Researcher: The target is ribosomal RNA large subunit methyltransferase H from Eubacteriales: MLKIDLIVLGKIKEKYLNEAIDEYKKRISRFASLNIIELKDRDKPDKLSDAELDKIIDEESEEILTKIDEQSFVITLEIAGKLLTSEEFAEEIKNVSVRGYSKITLIIGGSNGFNKKVSNKADLKLSFGRMTMNHKLMRVVLMEQIFRCFKIINGEAYHK

The starting minibinder is: MEIEKEFKEIVEKMTPENLPELMEKVNKVQEKAEEKHGKELIIKIAEMLMDKMDEVIKEMKKEQ

Folding the sequences together gives this model.
């Protein structure tokens, strides 16, 4: 069974959002073993110098790097990443095992993003339409994309 | 439901050209969601957004 580590920064406090995430975890569980690795984001004052902001980003990015399994296929969410339809993303995921990977690491940065060290780990850089979603919505939409990709893969198995 | 209709109306208008602007409107409508709307609303929003993003991405690639 394919393993997926989802690295995220920050805690979602809203009950209905956590219930949605739990629902997606249930839907995905028959296709893959999903593990959400929730890292602590840093509170920042409204006024930060560029150097202070960069330090926060670097510290968050170093924590992300410690959680990446070096043998995993790494996917980052970045505005400058590839634009993939659900079918194209499903094809990428299907081919992960063909390439010899048993684990995918998916990375969502915090509100500040992440640094080039994290981005350079990516085997695939993915973009959601070159747009900014709020972090709560982004986490739910990514879960829908993951679930949808497995539905597509299994639908191909049932085309007889 | 009034908030679901608001989402649907915004998402239906999305094109490659206006996607960032309309996504900001979606972010704002999502912030109006309350616990009483439940997980079903946010799951429906995610489904609508993924359907639309697939259409928009296909449109962007045709122009290349």
């Amino acid at each position: 069974m394919l393993k997926i580590d989802l690295i995220v920064l920050g805690k979602i406090k809203e009950k209905y959002l956590n219930e949605a995430i739990d629902e997606y975890k249930k839907r995905i569980s028959r296709f893959a073993s999903l593990n959400i690795i929730e890292l602590k984001d840093r509170d920042k004052p409204d006024k930060l110098s560029d150097a202070e902001l960069d330090k926060i980003i670097d510290e968050e990015s170093e924590e992300i790097l410690t959680k990446i399994d070096e043998q995993s296929f790494v996917i980052t969410l970045e505005i400058a990443g590839k634009l993939l339809t659900s079918e194209e993303f499903a094809e990428e995921i299907k081919n992960v095992s063909v390439r010899g990977y048993s684990k995918i690491t998916l990375i969502i940065g915090g509100s500040n993003g992440f640094n080039k060290k994290v981005s350079n780990k990516a085997d695939l850089k993915l973009s959601f339409g070159r747009m900014t979603m709020n972090h709560k919505l982004m986490r739910v939409v990514l879960m829908e994309q993951i679930f949808r990709c497995f539905k597509i893969i299994n639908g191909e198995a049932y085309h007889k | 439901m009034e908030i679901e209709k608001e989402f649907k109306e915004i998402v239906e208008k999305m094109t490659p050209e206006n996607l960032p602007e309309l996504m900001e409107k979606v972010n704002k409508v999502q912030e109006k969601a309350e616990e009483k709307h439940g997980k079903e609303l946010i799951i429906k929003i995610a489904e609508m957004l993924m359907d639309k993003m697939d259409e928009v991405i296909k449109e962007m690639k045709k122009e290349q």

Modeller: All structures and binding effects here are computed estimates, which experiments would need to confirm.

Researcher: Binder E34, in helix 2, only grazes target Y16. How would you characterise the impact of E34I on the bound state?

Modeller: The predicted bound state is essentially unaltered. Isoleucine reaches target E14, L17 and K136, but binder N27 and Q30 lose hydrogen bonds, which may offset the added nonpolar contact. The starting design remains the current lead.

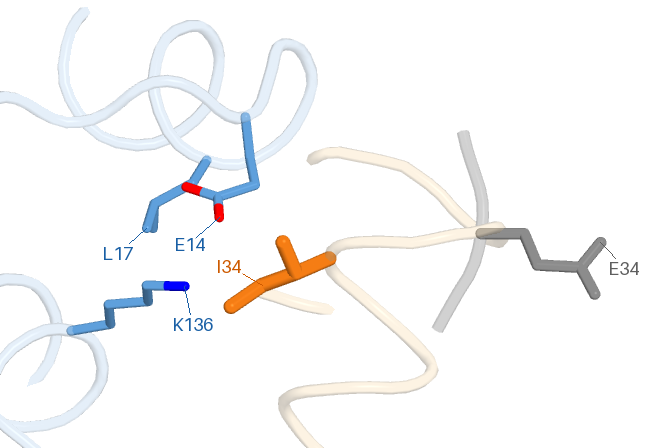
E34I, with the old binder overlaid on the new pose, shows the old side chain in gray, the new in orange, and target E14, L17 and K136 in blue. Only one of the repeated predictions is pictured each time, with dashes for its possible hydrogen bonds; the text counts only contacts that most of the models share.

Researcher: Binder E35 hydrogen-bonds to the backbone of target K15 and Y16. Binder I42 meets target Y16, L17 and V140, while I57 lies against target L83, L84 and T85. Do E35M, I42V and I57V together improve affinity?

Modeller: No, predicted affinity drops sharply, so the lead stays. Methionine cannot keep those hydrogen bonds. Both valines retain their neighbours but, being a carbon shorter, may fit more loosely. This candidate cannot separate the three effects.

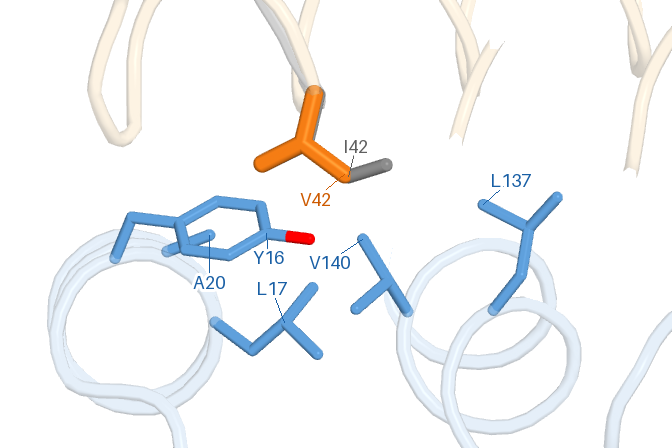
I42V is shown with target Y16, L17, A20, L137 and V140.

Researcher: Binder M53, in helix 3, rests against target M131. Does M53L gain or lose affinity compared with the current lead?

Modeller: It gains predicted affinity and becomes the current lead. Leucine touches the same methionine, so the contacts don't explain the gain. Possibly a less flexible side chain that suits a helix fills this hydrophobic spot at lower entropic cost.

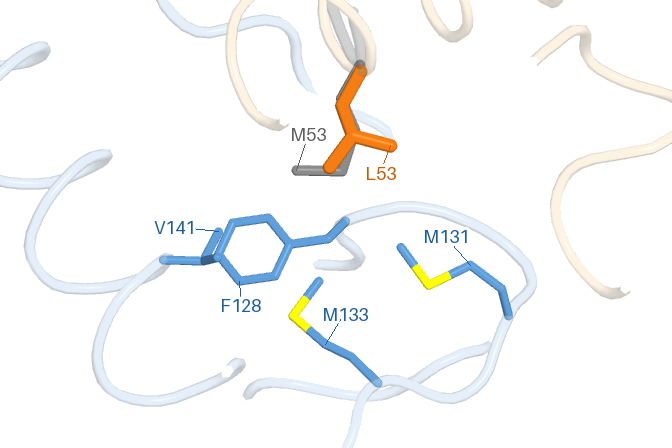
M53L is shown with target F128, M131, M133 and V141.

Researcher: Binder M23 lies across target M131 and M133. Binder G38, in a loop, skims target Y16, and I45 skims target L137. What do M23G, G38A and I45S do to the bound state?

Modeller: The modelled bound state is strongly destabilised, with no reliable placement of the binder, and the lead stands. Glycine removes a hydrophobic side chain and weakens helices, alanine may strain the loop, and serine may loosen the binder's core. Any could contribute.

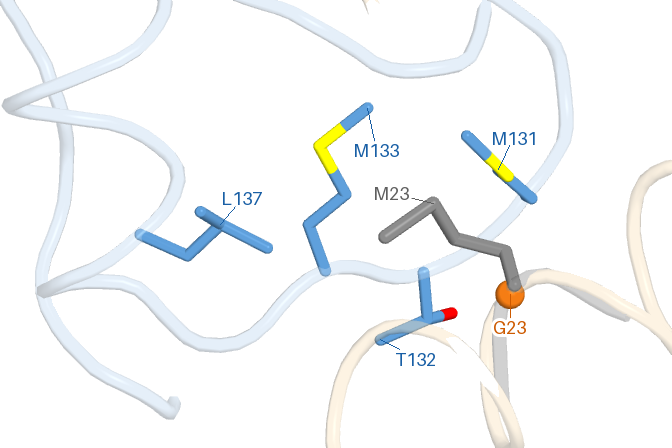
M23G is shown with target M131, T132, M133 and L137.

Researcher: Binder Q30 hydrogen-bonds to target Y16 and N134 and touches L137. Can you tell me whether Q30S improves affinity?

Modeller: No, predicted affinity is steady, and the lead is unchanged. Serine keeps only the bond to target N134, suggesting that glutamine's longer reach adds little here.

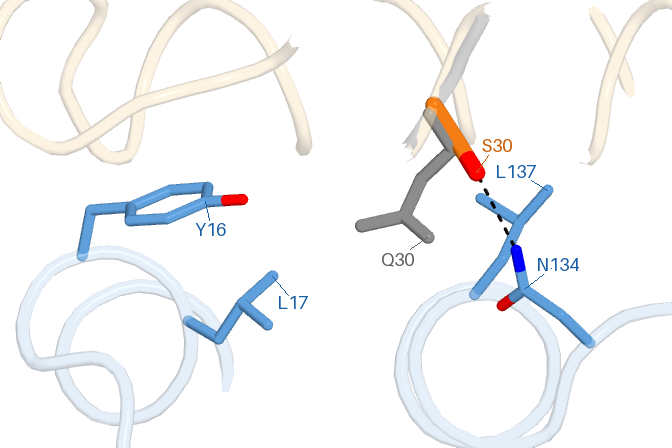
Q30S is shown with target Y16, L17, N134 and L137.

Researcher: Binder E2, in helix 1, has no lasting contact with the target. Does E2K gain or lose affinity?

Modeller: Neither; computed affinity is conserved, and the mutation is not kept. Lysine also stays clear of the target, probably too far away for the charge reversal to matter.

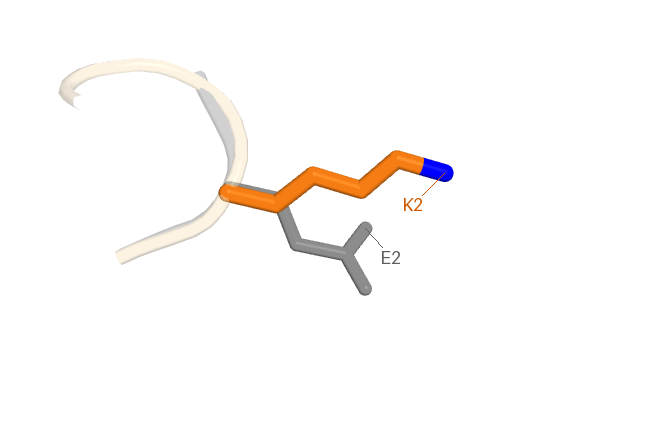
E2K is shown with no target residue near enough to draw.

Researcher: Binder L19, in helix 2, sits against target G129 and M131. How does L19I affect the bound state?

Modeller: The predicted bound state is greatly destabilised, so leucine stays. Isoleucine keeps target M131 but loses G129. The two are isomers, so shape is the likely issue: isoleucine branches right beside the backbone, which may fit poorly between this helix and the target's loop.

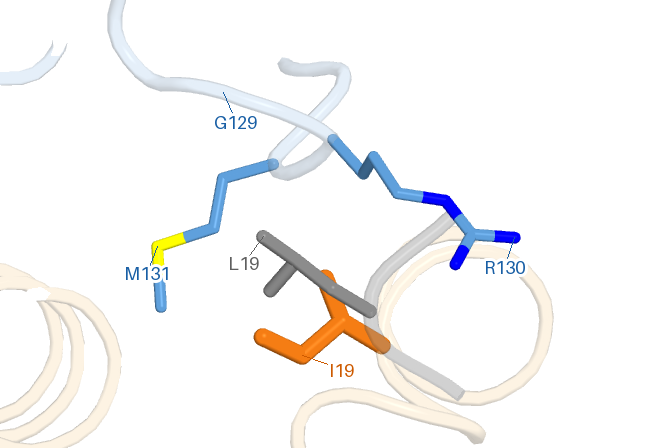
L19I is shown with target G129, R130 and M131.

Researcher: Binder E47 sits near the like charge of target E144 and makes a backbone hydrogen bond with target R148. Does E47L improve affinity?

Modeller: No, expected affinity is steady, and the lead holds. Leucine removes the charge pairing, keeps the backbone bond and meets target Y158 and K160. Perhaps solvent already screens the repulsion, leaving little to gain.

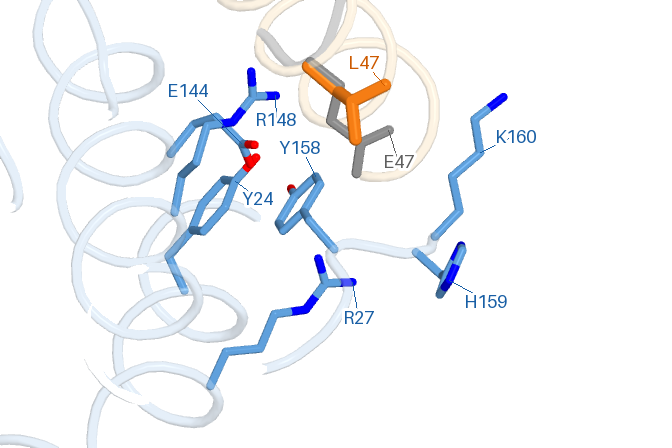
E47L is shown with target E144, R148, Y158 and K160 among its neighbours.

Researcher: Binder K39 touches target E19 and A20 and forms a salt bridge with E23. Binder E47 is beside target E144 and R148, and L53 contacts target M131. Does combining K39M, E47D and L53R gain or lose affinity?

Modeller: It loses a great deal of predicted affinity and is set aside. Methionine gives up the salt bridge, while aspartate gains one with target R148. Arginine hydrogen-bonds to target Q145 and the backbone of L84, S127 and F128. Those bonds may not repay burying a charge in hydrophobic surroundings, though no mutation is isolated here.

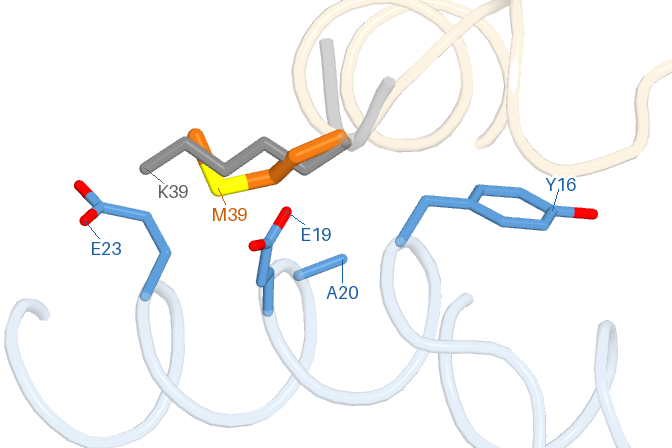
K39M is shown with target Y16, E19, A20 and E23.

Researcher: Binder I57 covers target L83, L84 and T85. How would you characterise the bound state with I57L?

Modeller: It is predicted to be about as stable, so isoleucine remains. Leucine covers the same residues, although binder M60 loses touch with target L83. This patch seems to accept either shape.

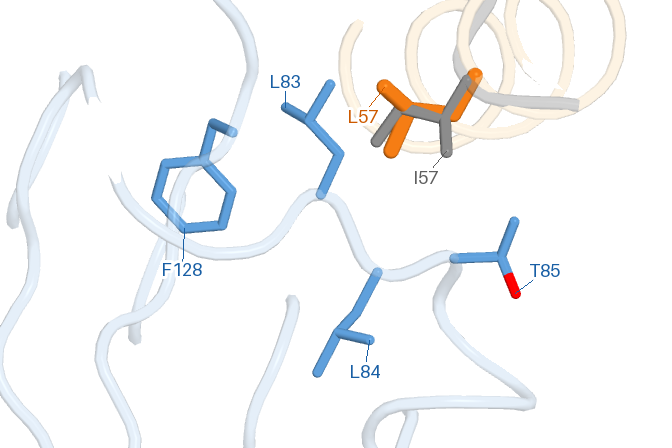
I57L is shown with target L83, L84, T85 and F128.

Researcher: Binder A33 touches target Y16. Would A33L improve affinity?

Modeller: No, modelled affinity is steady, and the lead stays. Leucine meets the same tyrosine and finds no further partner, so its extra bulk probably goes largely unburied.

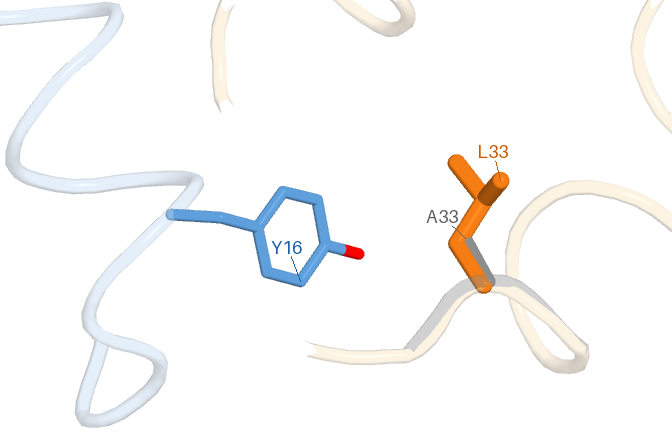
A33L is shown with target Y16.

Researcher: Binder Q30 contacts target Y16, N134 and L137, and E34 grazes target Y16. Binder D54 touches target T85, hydrogen-bonds to S86 and forms a salt bridge with R148. Does Q30S with E34I and D54N gain or lose affinity?

Modeller: It gains predicted affinity, and all three mutations join M53L in the current lead. Serine touches target L137, isoleucine meets E14 and L17, and asparagine keeps the S86 bonds without the salt bridge. Binder E31 now hydrogen-bonds to target N134, and I42 reaches target A20. Q30S and E34I each changed little alone, so the benefit may come from the combination settling helix 2 differently.

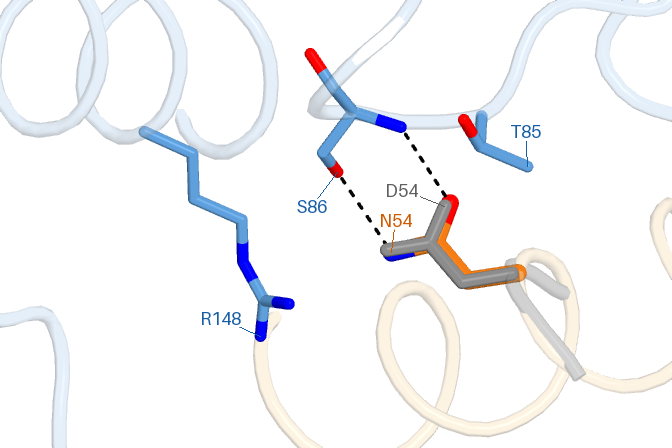
D54N is shown with target T85, S86 and R148.

Researcher: Binder L19 still lies against target G129 and M131. What is the impact of L19Q on the bound state?

Modeller: The computed bound state is about as stable, and the lead keeps leucine. Glutamine loses target G129, retains M131 and hydrogen-bonds to the R130 backbone. Like leucine, it has no branch beside its own backbone, which supports shape as the explanation for L19I.

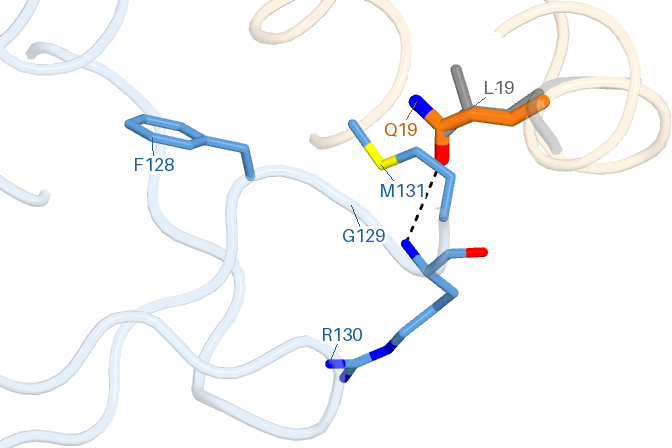
L19Q is shown with target F128, G129, R130 and M131.

Researcher: Binder M60, late in helix 3, leans on target L83. Does M60T improve affinity?

Modeller: No, predicted affinity is steady, so methionine stays. Threonine still reaches target L83, suggesting that this edge of the interface doesn't need a long side chain.

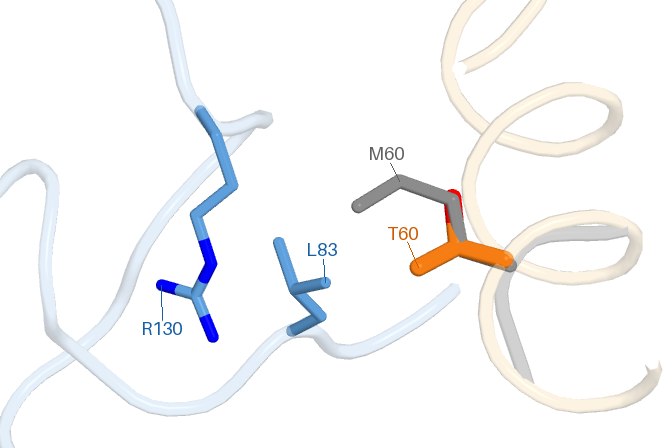
M60T is shown with target L83 and R130.

Researcher: Binder I42 nestles among target Y16, L17, A20 and V140. Does I42V alone gain or lose affinity?

Modeller: It loses predicted affinity heavily, and no dependable bound arrangement emerges. The lead keeps isoleucine, whose extra carbon probably completes the fit in this hydrophobic pocket. I42V could therefore account for the earlier drop alongside E35M and I57V, though it doesn't clear those two.

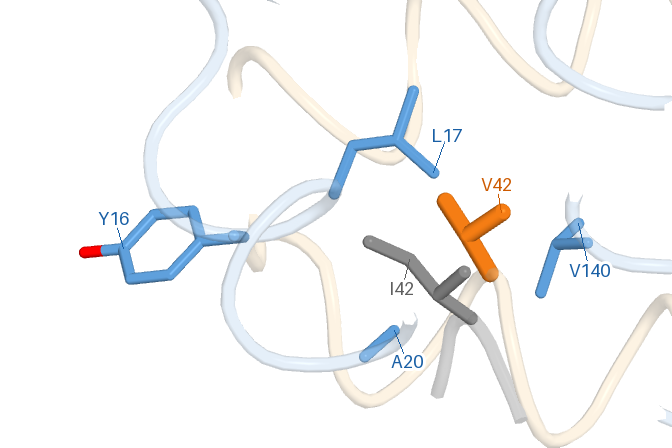
I42V, overlaid on the earlier design's pose, is shown with target Y16, L17, A20 and V140.

Researcher: Binder K58 rests against target T85. How does K58R affect the bound state?

Modeller: Its predicted stability is essentially unaltered, and lysine is retained. Arginine trades the T85 contact for a salt bridge with target E87. Such pairs often add little when exposed to water, which may apply here.

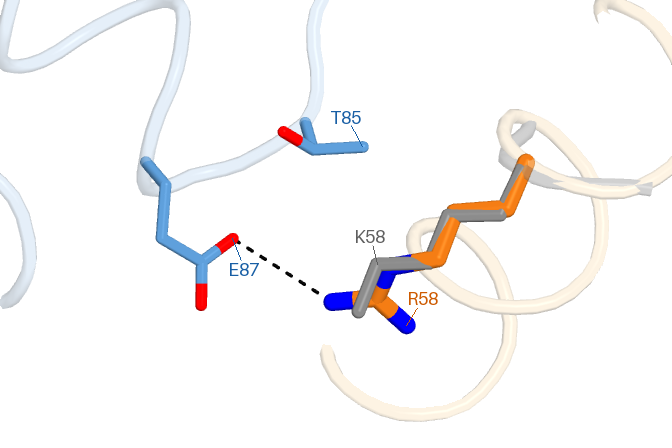
K58R is shown with target T85 and E87.

Researcher: Binder N54 touches target T85 and hydrogen-bonds to S86, including its backbone. Does reverting it with N54D improve affinity?

Modeller: No, expected affinity is steady, and the lead keeps asparagine. Aspartate preserves the S86 bonds and restores the salt bridge with target R148. The charge therefore seems optional, and the earlier gain is unlikely to come from D54N alone.

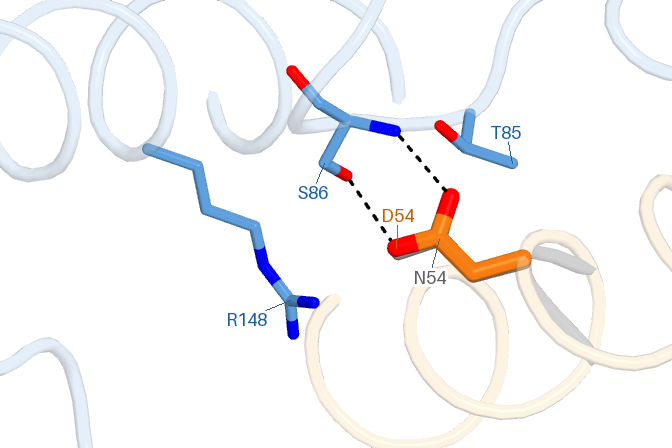
N54D is shown with target T85, S86 and R148.

Researcher: Binder I45 only brushes target L137. Does I45L gain or lose affinity?

Modeller: Neither; predicted affinity is conserved, and the lead stands. Leucine makes no consistent target contact, so this position probably contributes little directly to the interface.

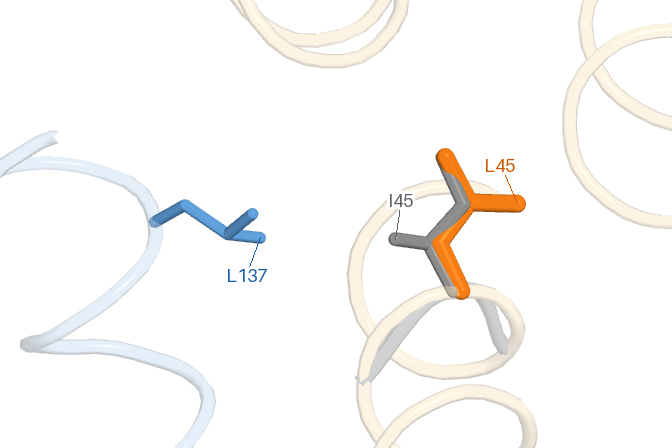
I45L is shown with target L137.

Researcher: Which design is best overall, and what does this target want from a binder?

Modeller: The best carries Q30S, E34I, M53L and D54N. It is predicted to bind better than the start, with a confidently modelled interface: MEIEKEFKEIVEKMTPENLPELMEKVNKVSEKAIEKHGKELIIKIAEMLMDKLNEVIKEMKKEQ

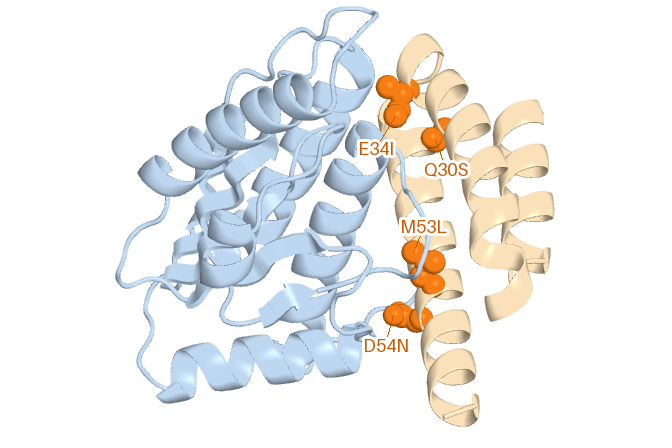
The final complex shows the target in pale blue, the binder in pale orange, and side chains differing from the start as orange spheres.

The predictions favor closely fitted hydrophobic side chains on binder helices 2 and 3. The clearest preferences are isoleucine at 42, against target Y16, L17, A20 and V140, and leucine at 53, against target M131. Position 19 accepts leucine or glutamine, and 57 accepts isoleucine or leucine against target L83 to T85. Binder M23 covers target M131 and M133, though it was never changed alone.

Around these, the favored design pairs a small serine at 30 with isoleucine at 34, hydrogen-bonds to target S86 through position 54, where asparagine or aspartate serves, and retains binder K39's salt bridge with target E23. Extra salt bridges or bulk at the edges bring no clear predicted benefit.

The predictions argue against shortening binder I42 to valine or placing isoleucine at 19. Less certainly, since these came in groups, they also discourage glycine at 23 and a buried charge at 53.